The target is an NADPH-dependent FMN reductase-like domain-containing protein from Sphingomonadales; the sequence shown may be only one domain of it.

Target: MTVIALSARRRSLASFENAYAVAIQLRENTGVDQFVVRTDNPIQPFRVSRCRPHHPESLLALVA

Starting binder, an antibody Fv with VH and VL each numbered sequentially from its own first residue: VH: DVQLKQSGSSLVQPSQSLSVTCTVSGFSSTIYGDHWVRQSPGKGLEWLGVIWDDGKTNYNAAFISRLSITKDNSKSQVFFKMNSLQARDTAIYYCAREVFRAYGIGTLEYWGQGTSVTVSS VL: DIQVTQTPSSLSASLGGKVTITCKTSQDIYIFLAWYQHKPGKGPRLLIHYSSRLEPGIPSRFSGSGSGRDYSFSISNLEPEDIATYYCLQRYKGSTFGGGTKLEIK

Backbone model:
């Protein structure tokens, strides 16, 4: 991942499509399944993780 | 082919419990969620809760005090129990499996045949 | 809790026509909306997920669109087999069905 300015990085993770694209890249680079997670944070509503989410966060998509 | 087969009680007296078992066959993925949904004449479809492959659960807040979802992975079975049934709980109860295909997004793609439950007055 | 308001509650249309059903949500659901067909005696059938993505095997006369809090679903070239009740389902936070739309063919 290239260095991205903070506001640009927030916009990248503010949409599901961009979070999913990050998950694909991480899956390719690591060989490990990636979870796209709902965060309840309106500034950063999605995150990508190699760990399963726990309540109150939830799994929206899986890149396997 | 993936199949969800439901079995369990269909006639329940008021204040008693409903138990339904959902048995899943033909599925090979390790990441999935087993959801329960009911259809009643007055309300249409209502989501009740989910149990994930790792055993963690999430329940609709309106039902959490009387609902229990458990599973036996060795038998590919999910167990739905709801206590203290009343006439308003008369409905068709479905299990459904959430899978992550078609661009990875979770969907409730596979459904059981339904269990028609009548709570007699 | 995310409330989902589905309109209309019932709909009557002619064969070969087009109908549109809408769902509005109490907050942004980031396009995590699905559409289901439900016929008596059968389990619900997934038609569309992620607002507009048609499931394999579903005819292209079914379509969906929308974002934010406003979503729509259309059936064109109505056929007798389309008689059913249709539901939206939001899946962004928890799971909430719309109230349903009963479609009749006159």
């Amino acid at each position: 991942m290239t260095v991205i300015a903070l506001s640009a990085r927030r916009r990248s993770l503010a949409s599901f499509e961009n979070a999913y694209a990050v998950a694909i890249q991480l899956r390719e680079n690591t060989g490990v399944d990636q979870f796209v997670v709902r965060t309840d944070n309106p500034i950063q509503p999605f995150r990508v993780s190699r760990c399963r989410p726990h309540h109150p966060e939830s799994l929206l998509a899986l890149v396997a | 082919d993936v199949q969800l087969k439901q079995s369990g009680s269909s006639l329940v007296q008021p204040s008693q419990s409903l138990s339904v078992t959902c048995t899943v066959s033909g599925f090979s993925s390790t990441i999935y969620g087993d959801h329960w949904v009911r259809q009643s004449p007055g309300k249409g479809l209502e989501w009740l809760g989910v149990i994930w492959d790792d055993g963690k659960t999430n329940y609709n807040a309106a039902f959490i005090s009387r609902l229990s979802i458990t599973k036996d992975n060795s038998k590919s079975q999910v167990f739905f129990k709801m206590n203290s049934l009343q006439a308003r709980d008369t409905a068709i109860y479905y299990c459904a499996r959430e899978v992550f295909r078609a661009y990875g997004i979770g969907t409730l793609e596979y459904w059981g045949q339904g269990t028609s439950v009548t709570v007699s007055s | 809790d995310i409330q989902v308001t589905q309109t209309p509650s019932s709909l009557s249309a002619s064969l070969g026509g087009k109908v549109t059903i809408t769902c509005k949500t109490s907050q942004d659901i980031y396009i995590f909306l699905a559409w289901y067909q439900h016929k008596p005696g059968k389990g619900p059938r997934l038609l569309i997920h992620y607002s507009s993505r048609l499931e394999p095997g579903i005819p292209s006369r079914f379509s969906g669109s929308g974002s934010g809090r406003d979503y729509s679903f259309s059936i064109s070239n109505l056929e007798p087999e389309d008689i059913a009740t249709y539901y939206c389902l939001q899946r962004y936070k928890g799971s909430t069905f719309g109230g349903g739309t009963k479609l009749e063919i006159k």

Structures and outcomes alike are computed here; they are predictions, and no affinity has been measured.

Round 1 puts VH F100M/G104M into the starting binder, which is the first incumbent. The double variant is predicted to be a much weaker binder than the incumbent, which stays. Both residues sit in CDR-H3. In the incumbent, F100 lies against L59, A61 and L62 on a target strand, while G104 shares a backbone-to-backbone hydrogen bond with L62. With both methionines in place, the model no longer settles on a reliable docked arrangement. Methionine is greasy but has no aromatic ring, which may matter at 100; the extra bulk at 104 may matter too, and this round cannot separate them.

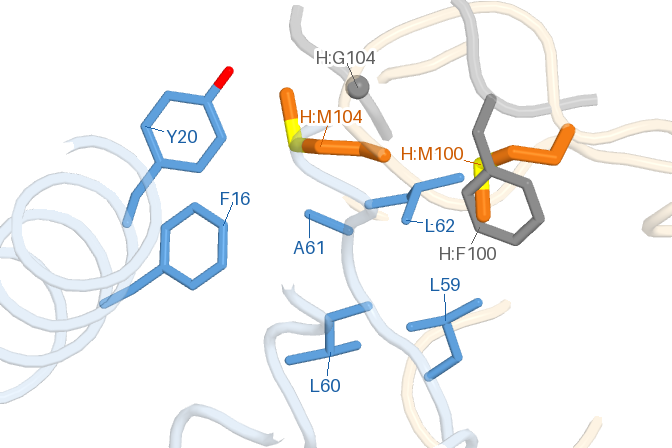
VH F100M/G104M with target residues F16, Y20, L59, L60, A61 and L62; the old side chains are gray, the new ones orange and the target's residues blue. Each close-up shows one of several predicted models, with close polar atoms joined by dashes; the description keeps to bonds found in a majority of the models.

Round 2 tests VH F100Q alone. The variant is predicted to behave as a badly compromised binder, so the incumbent stays. The phenylalanine's contacts with L59, A61 and L62 are the ones at stake, and with glutamine the predicted complex loses its definition altogether. The likely reason is that glutamine gives up the aromatic ring and sets a polar amide against a hydrophobic stretch of the target.

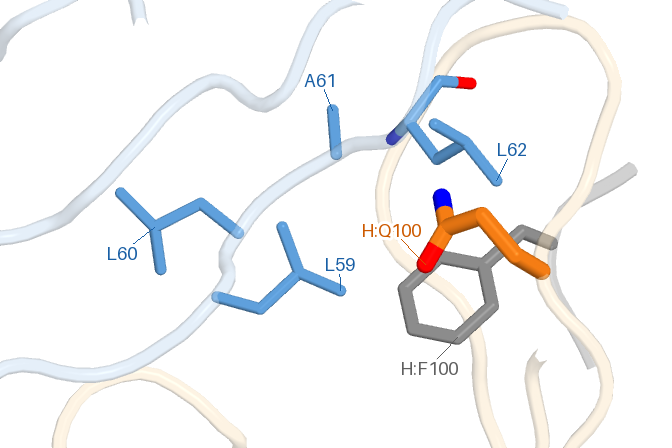
VH F100Q with target residues L59, L60, A61 and L62.

Round 3 moves to the light chain with VL F32M, in CDR-L1. The mutation is predicted to render the binder far less potent at binding the target, and the incumbent stays. F32 nestles among F16, F46 and L60, two aromatic residues and a leucine. No dependable placement emerges for M32. Methionine keeps the hydrophobic character, so the loss of the flat ring beside F16 and F46 is the plainest suspect.

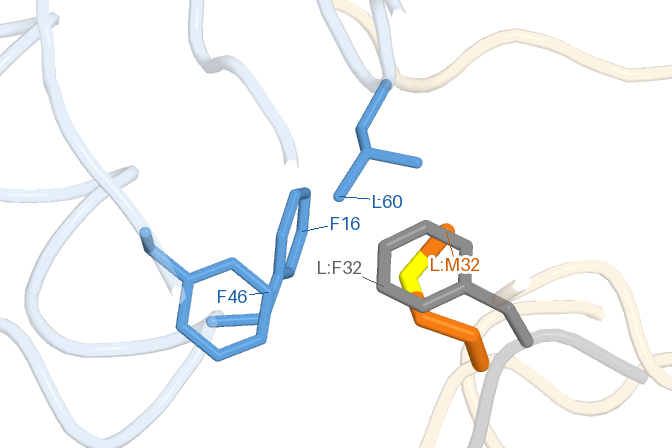
VL F32M with target residues F16, F46 and L60.

Round 4 tries VL Y92Q, in CDR-L3. The variant is predicted to be a much weaker binder than the incumbent, which is kept. Y92 does two jobs: its backbone hydrogen-bonds to R38, and its side chain rests on R38, F46 and L60. Glutamine could in principle keep the backbone bond, but the model finds no trustworthy pose in which to check. The loss of a large aromatic side chain probably hurts.

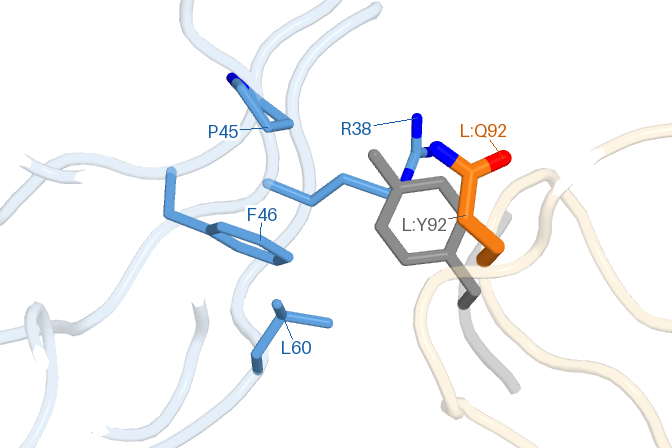
VL Y92Q with target residues R38, P45, F46 and L60.

Round 5 combines VL Y50R/K93S. The pair is predicted to behave as a compromised binder, plainly though not drastically, and the incumbent stays. In CDR-L2, Y50 covers F16 and E17 and hydrogen-bonds to E17; R50 still covers F16 and forms a salt bridge with E17. In CDR-L3, K93 lies along R38 and pairs with D40, whereas S93 keeps only the contact with R38. Elsewhere, VH Y103 gains contact with V63, while VH D54 and VL Y92 lose their packing on R52 and L60. Serine has no charge to offer D40, which may explain part of the drop, but the two mutations are not separated.

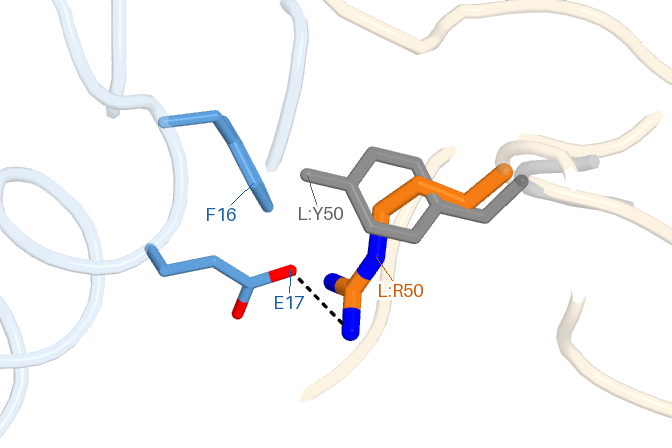
VL Y50R with target residues F16 and E17.

Round 6 returns to CDR-L1 with VL F32R. The mutation is predicted to render the binder far less potent at binding the target, and the incumbent stays. Arginine would have to replace the phenylalanine among F16, F46 and L60, and the model cannot place it with confidence. Like methionine at this position, arginine lacks the aromatic ring; it also brings a charge into hydrophobic surroundings.

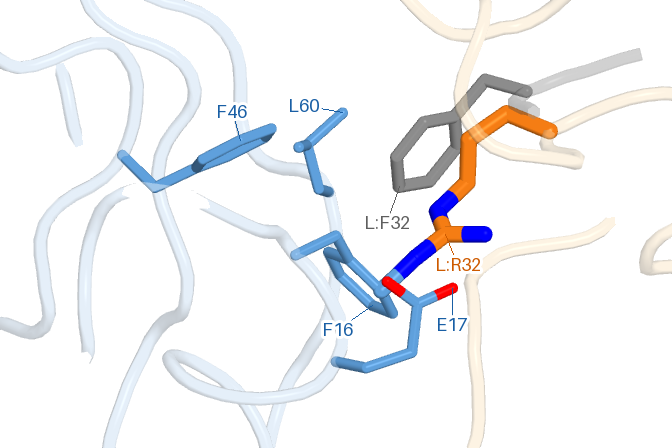
VL F32R with target residues F16, E17, F46 and L60.

Round 7 pairs VH D54E with VL Y30P. The double variant is predicted to be a weaker binder than the incumbent, by a plain margin, and the incumbent stays. In CDR-H2, D54 both packs on R52 and forms a salt bridge with it; E54 keeps the salt bridge but not the packing. In CDR-L1, Y30 lies over P45 and F46, and P30 reaches only F46. Proline is smaller than tyrosine and not aromatic, so lost coverage is a reasonable guess, though either mutation could be responsible.

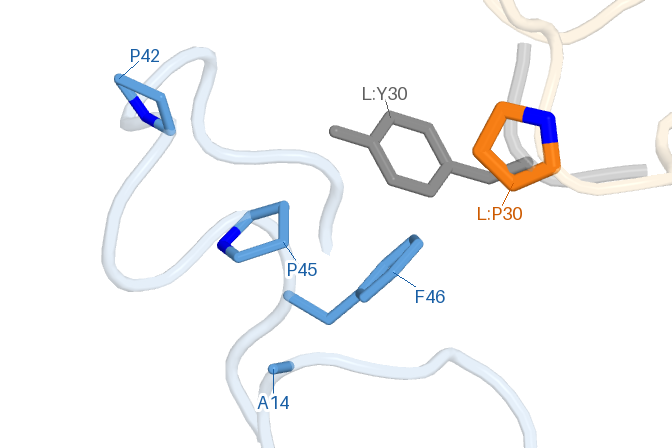
VL Y30P with target residues A14, P42, P45 and F46.

Round 8 combines VH F100N with VL Y30H. The pair is predicted to behave as a severely compromised binder, leaving the incumbent in place. Asparagine replaces the ring that sits on L59, A61 and L62, and histidine replaces the tyrosine over P45 and F46. Neither new side chain gets a reliable position. Asparagine is small and polar, a poor match for the leucine-rich strand, but the effect of Y30H alone remains unknown.

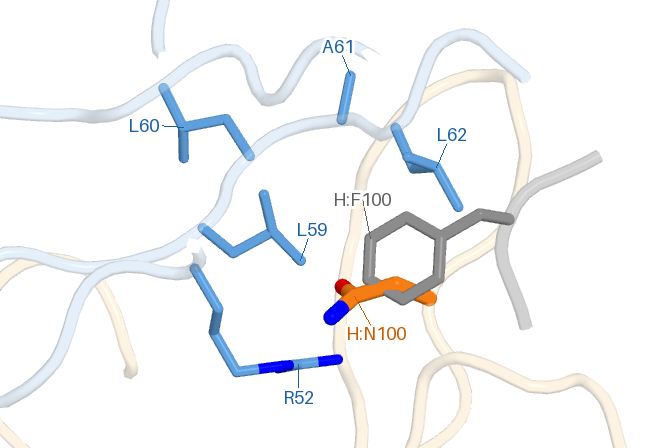
VH F100N with target residues R52, L59, L60, A61 and L62.

Round 9 makes two changes in CDR-H3, VH Y103T/I105D. Together they are predicted to render the binder far less potent at binding the target, and the incumbent stays. Y103 hydrogen-bonds to Y20 through its backbone, so its side chain is not what makes that contact. I105 packs on F16. The model offers no firm pose for the variant. Placing a negative charge where isoleucine met an aromatic ring is a likely problem, but T103 may contribute as well.

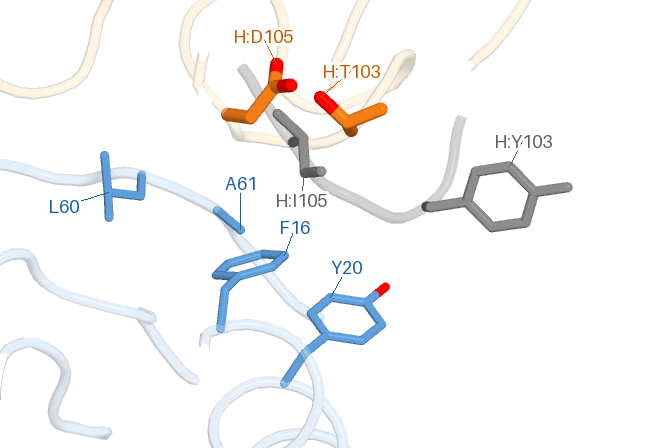
VH I105D and Y103T, with the variant laid onto the earlier design's pose, and target residues F16, Y20, L60 and A61.

Round 10 tests VH I31V, in CDR-H1. The variant is predicted to be a much weaker binder than the incumbent, which stays. I31 rests on L62. Valine is also hydrophobic and only slightly smaller, yet the docked arrangement becomes unreliable. A little lost reach toward L62 is possible, but the contacts do not explain so large a fall.

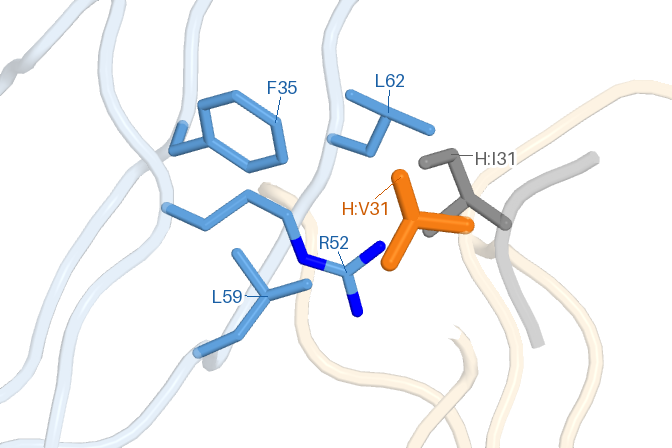
VH I31V, with the variant laid onto the earlier design's pose, and target residues F35, R52, L59 and L62.

Round 11 tests VH F100L. The variant is predicted to behave as a badly compromised binder, and the incumbent stays. Leucine is hydrophobic, as the surface formed by L59, A61 and L62 would seem to ask, but the model still cannot settle the complex. Since polarity is not the issue here, the missing aromatic ring looks like the common thread among the replacements at this position.

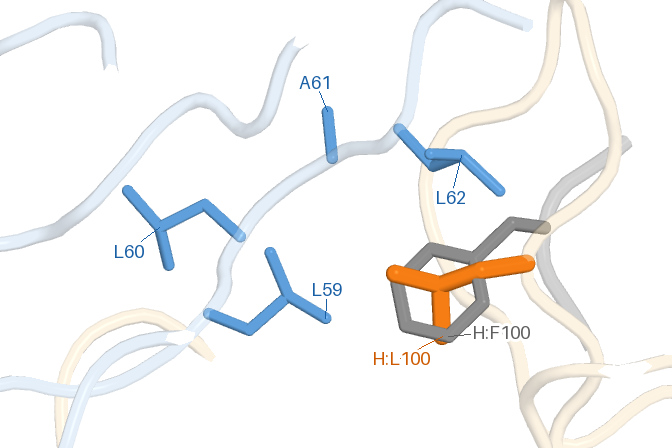
VH F100L with target residues L59, L60, A61 and L62.

Round 12 tests VH Y103R. The mutation is predicted to render the binder more potent at binding the target, by a plain margin, and this variant becomes the new incumbent. Y103 had only its backbone hydrogen bond to Y20. R103 gives that up, but its side chain packs on V63, forms a salt bridge with E28 and hydrogen-bonds to the backbone of A64. Next to it, A102 gains a backbone-to-backbone hydrogen bond with A64. VH D54 loses its packing on R52, and VL Y92 its packing on L60. The long, positively charged side chain probably pays for these losses by reaching partners the tyrosine did not.

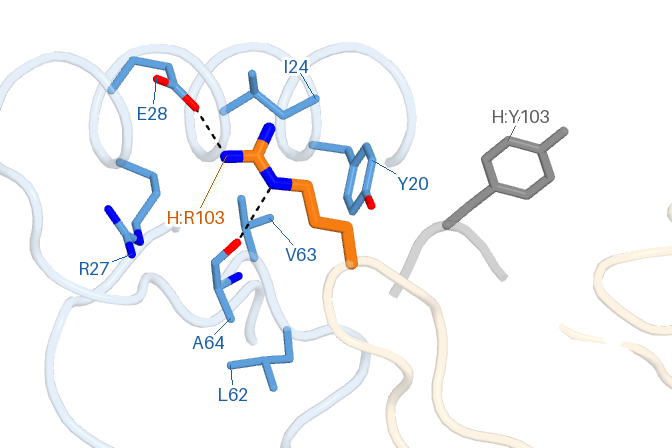
VH Y103R, with the old binder laid onto the new pose, and target residues Y20, I24, R27, E28, L62, V63 and A64.

Round 13 builds on that incumbent with VL Y92L/K93R. The double variant is predicted to be a much weaker binder than the incumbent, which stays. The listed contacts barely explain it: L92 keeps the backbone hydrogen bond to R38 and the packing on R38 and F46, and R93, like K93, lies on R38 and pairs with D40. Leucine does lack tyrosine's ring, which may count for something, but the contacts do not show it, and the two mutations are not separated.

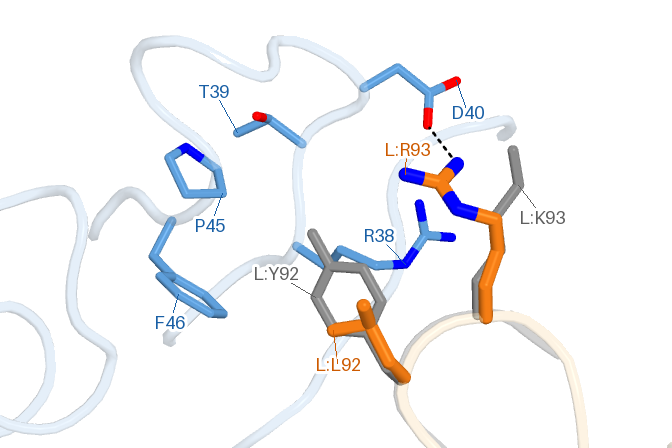
VL Y92L/K93R with target residues R38, T39, D40, P45 and F46.

Round 14 adds VH S29P/L108I to the incumbent. The pair is predicted to behave as an improved binder, again by a plain margin, and becomes the new incumbent. S29 is in CDR-H1 and L108 in CDR-H3, and neither touches the target steadily before or after the change. The contacts therefore give no reason for the gain. An indirect effect on loop shape is conceivable, since proline is a rigid residue, but nothing here demonstrates it or shows which mutation matters.

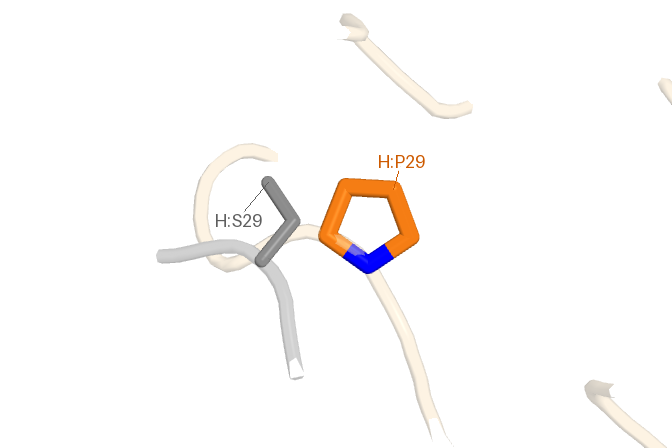
VH S29P, with no target residue close enough to be drawn.

Round 15 tests VL E55Q, in CDR-L2. The mutation is predicted to render the binder neither more nor less potent at binding the target, so the incumbent stays. Neither E55 nor Q55 makes a steady contact with the target. Removing a negative charge that has no partner there would be expected to change little.

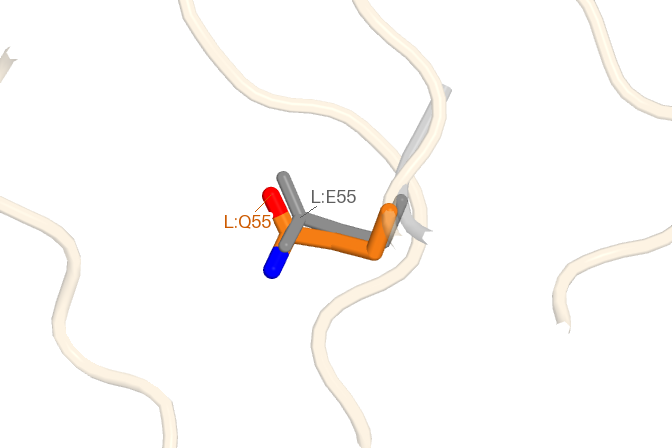
VL E55Q, with no target residue close enough to be drawn.

The best design is therefore the round 14 incumbent, the starting binder with VH S29P, Y103R and L108I. It is predicted to be far better than the start, though its modelled interface is only moderately confident.

Final binder: VH: DVQLKQSGSSLVQPSQSLSVTCTVSGFSPTIYGDHWVRQSPGKGLEWLGVIWDDGKTNYNAAFISRLSITKDNSKSQVFFKMNSLQARDTAIYYCAREVFRARGIGTIEYWGQGTSVTVSS VL: DIQVTQTPSSLSASLGGKVTITCKTSQDIYIFLAWYQHKPGKGPRLLIHYSSRLEPGIPSRFSGSGSGRDYSFSISNLEPEDIATYYCLQRYKGSTFGGGTKLEIK

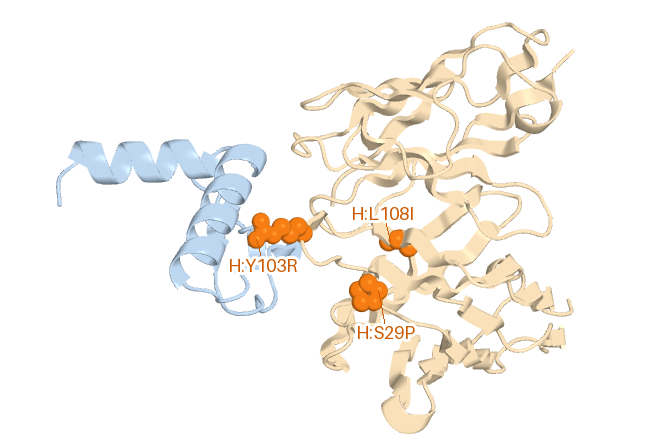
The whole final complex, with the target pale blue, the binder pale orange and the side chains that differ from the start shown as orange spheres.

What the predictions favor is an aromatic and hydrophobic core with charged contacts around it. VH 100 wants phenylalanine against L59, L60, A61 and L62: leucine and glutamine each fail alone, and methionine and asparagine fail in company. VL 32 also wants its phenylalanine, between F16, F46 and L60; neither methionine nor arginine serves. VL 92 is best left as tyrosine over R38 and F46, since glutamine fails alone and leucine fails alongside K93R. VH 31 favors isoleucine on L62, with even valine predicted to be costly.

At VH 103, a long, positively charged side chain is favored. In the final model R103 still packs on V63 and hydrogen-bonds to the backbone of A64, though the salt bridge with E28 is no longer listed. Around the core, VH D53 pairs with R52 and VL K93 with D40, so keeping opposite charges there is sensible. VL Y50, which meets F16 and E17, and VL Y30, over P45 and F46, also look worth keeping, but their replacements were only tried in pairs. The same doubt covers a charge at VH 105, which faces F16, and bulk at VH G104, whose backbone bonds with L62. The gain from S29P/L108I is a reminder that residues away from the target can matter in the predictions for reasons the contacts do not reveal.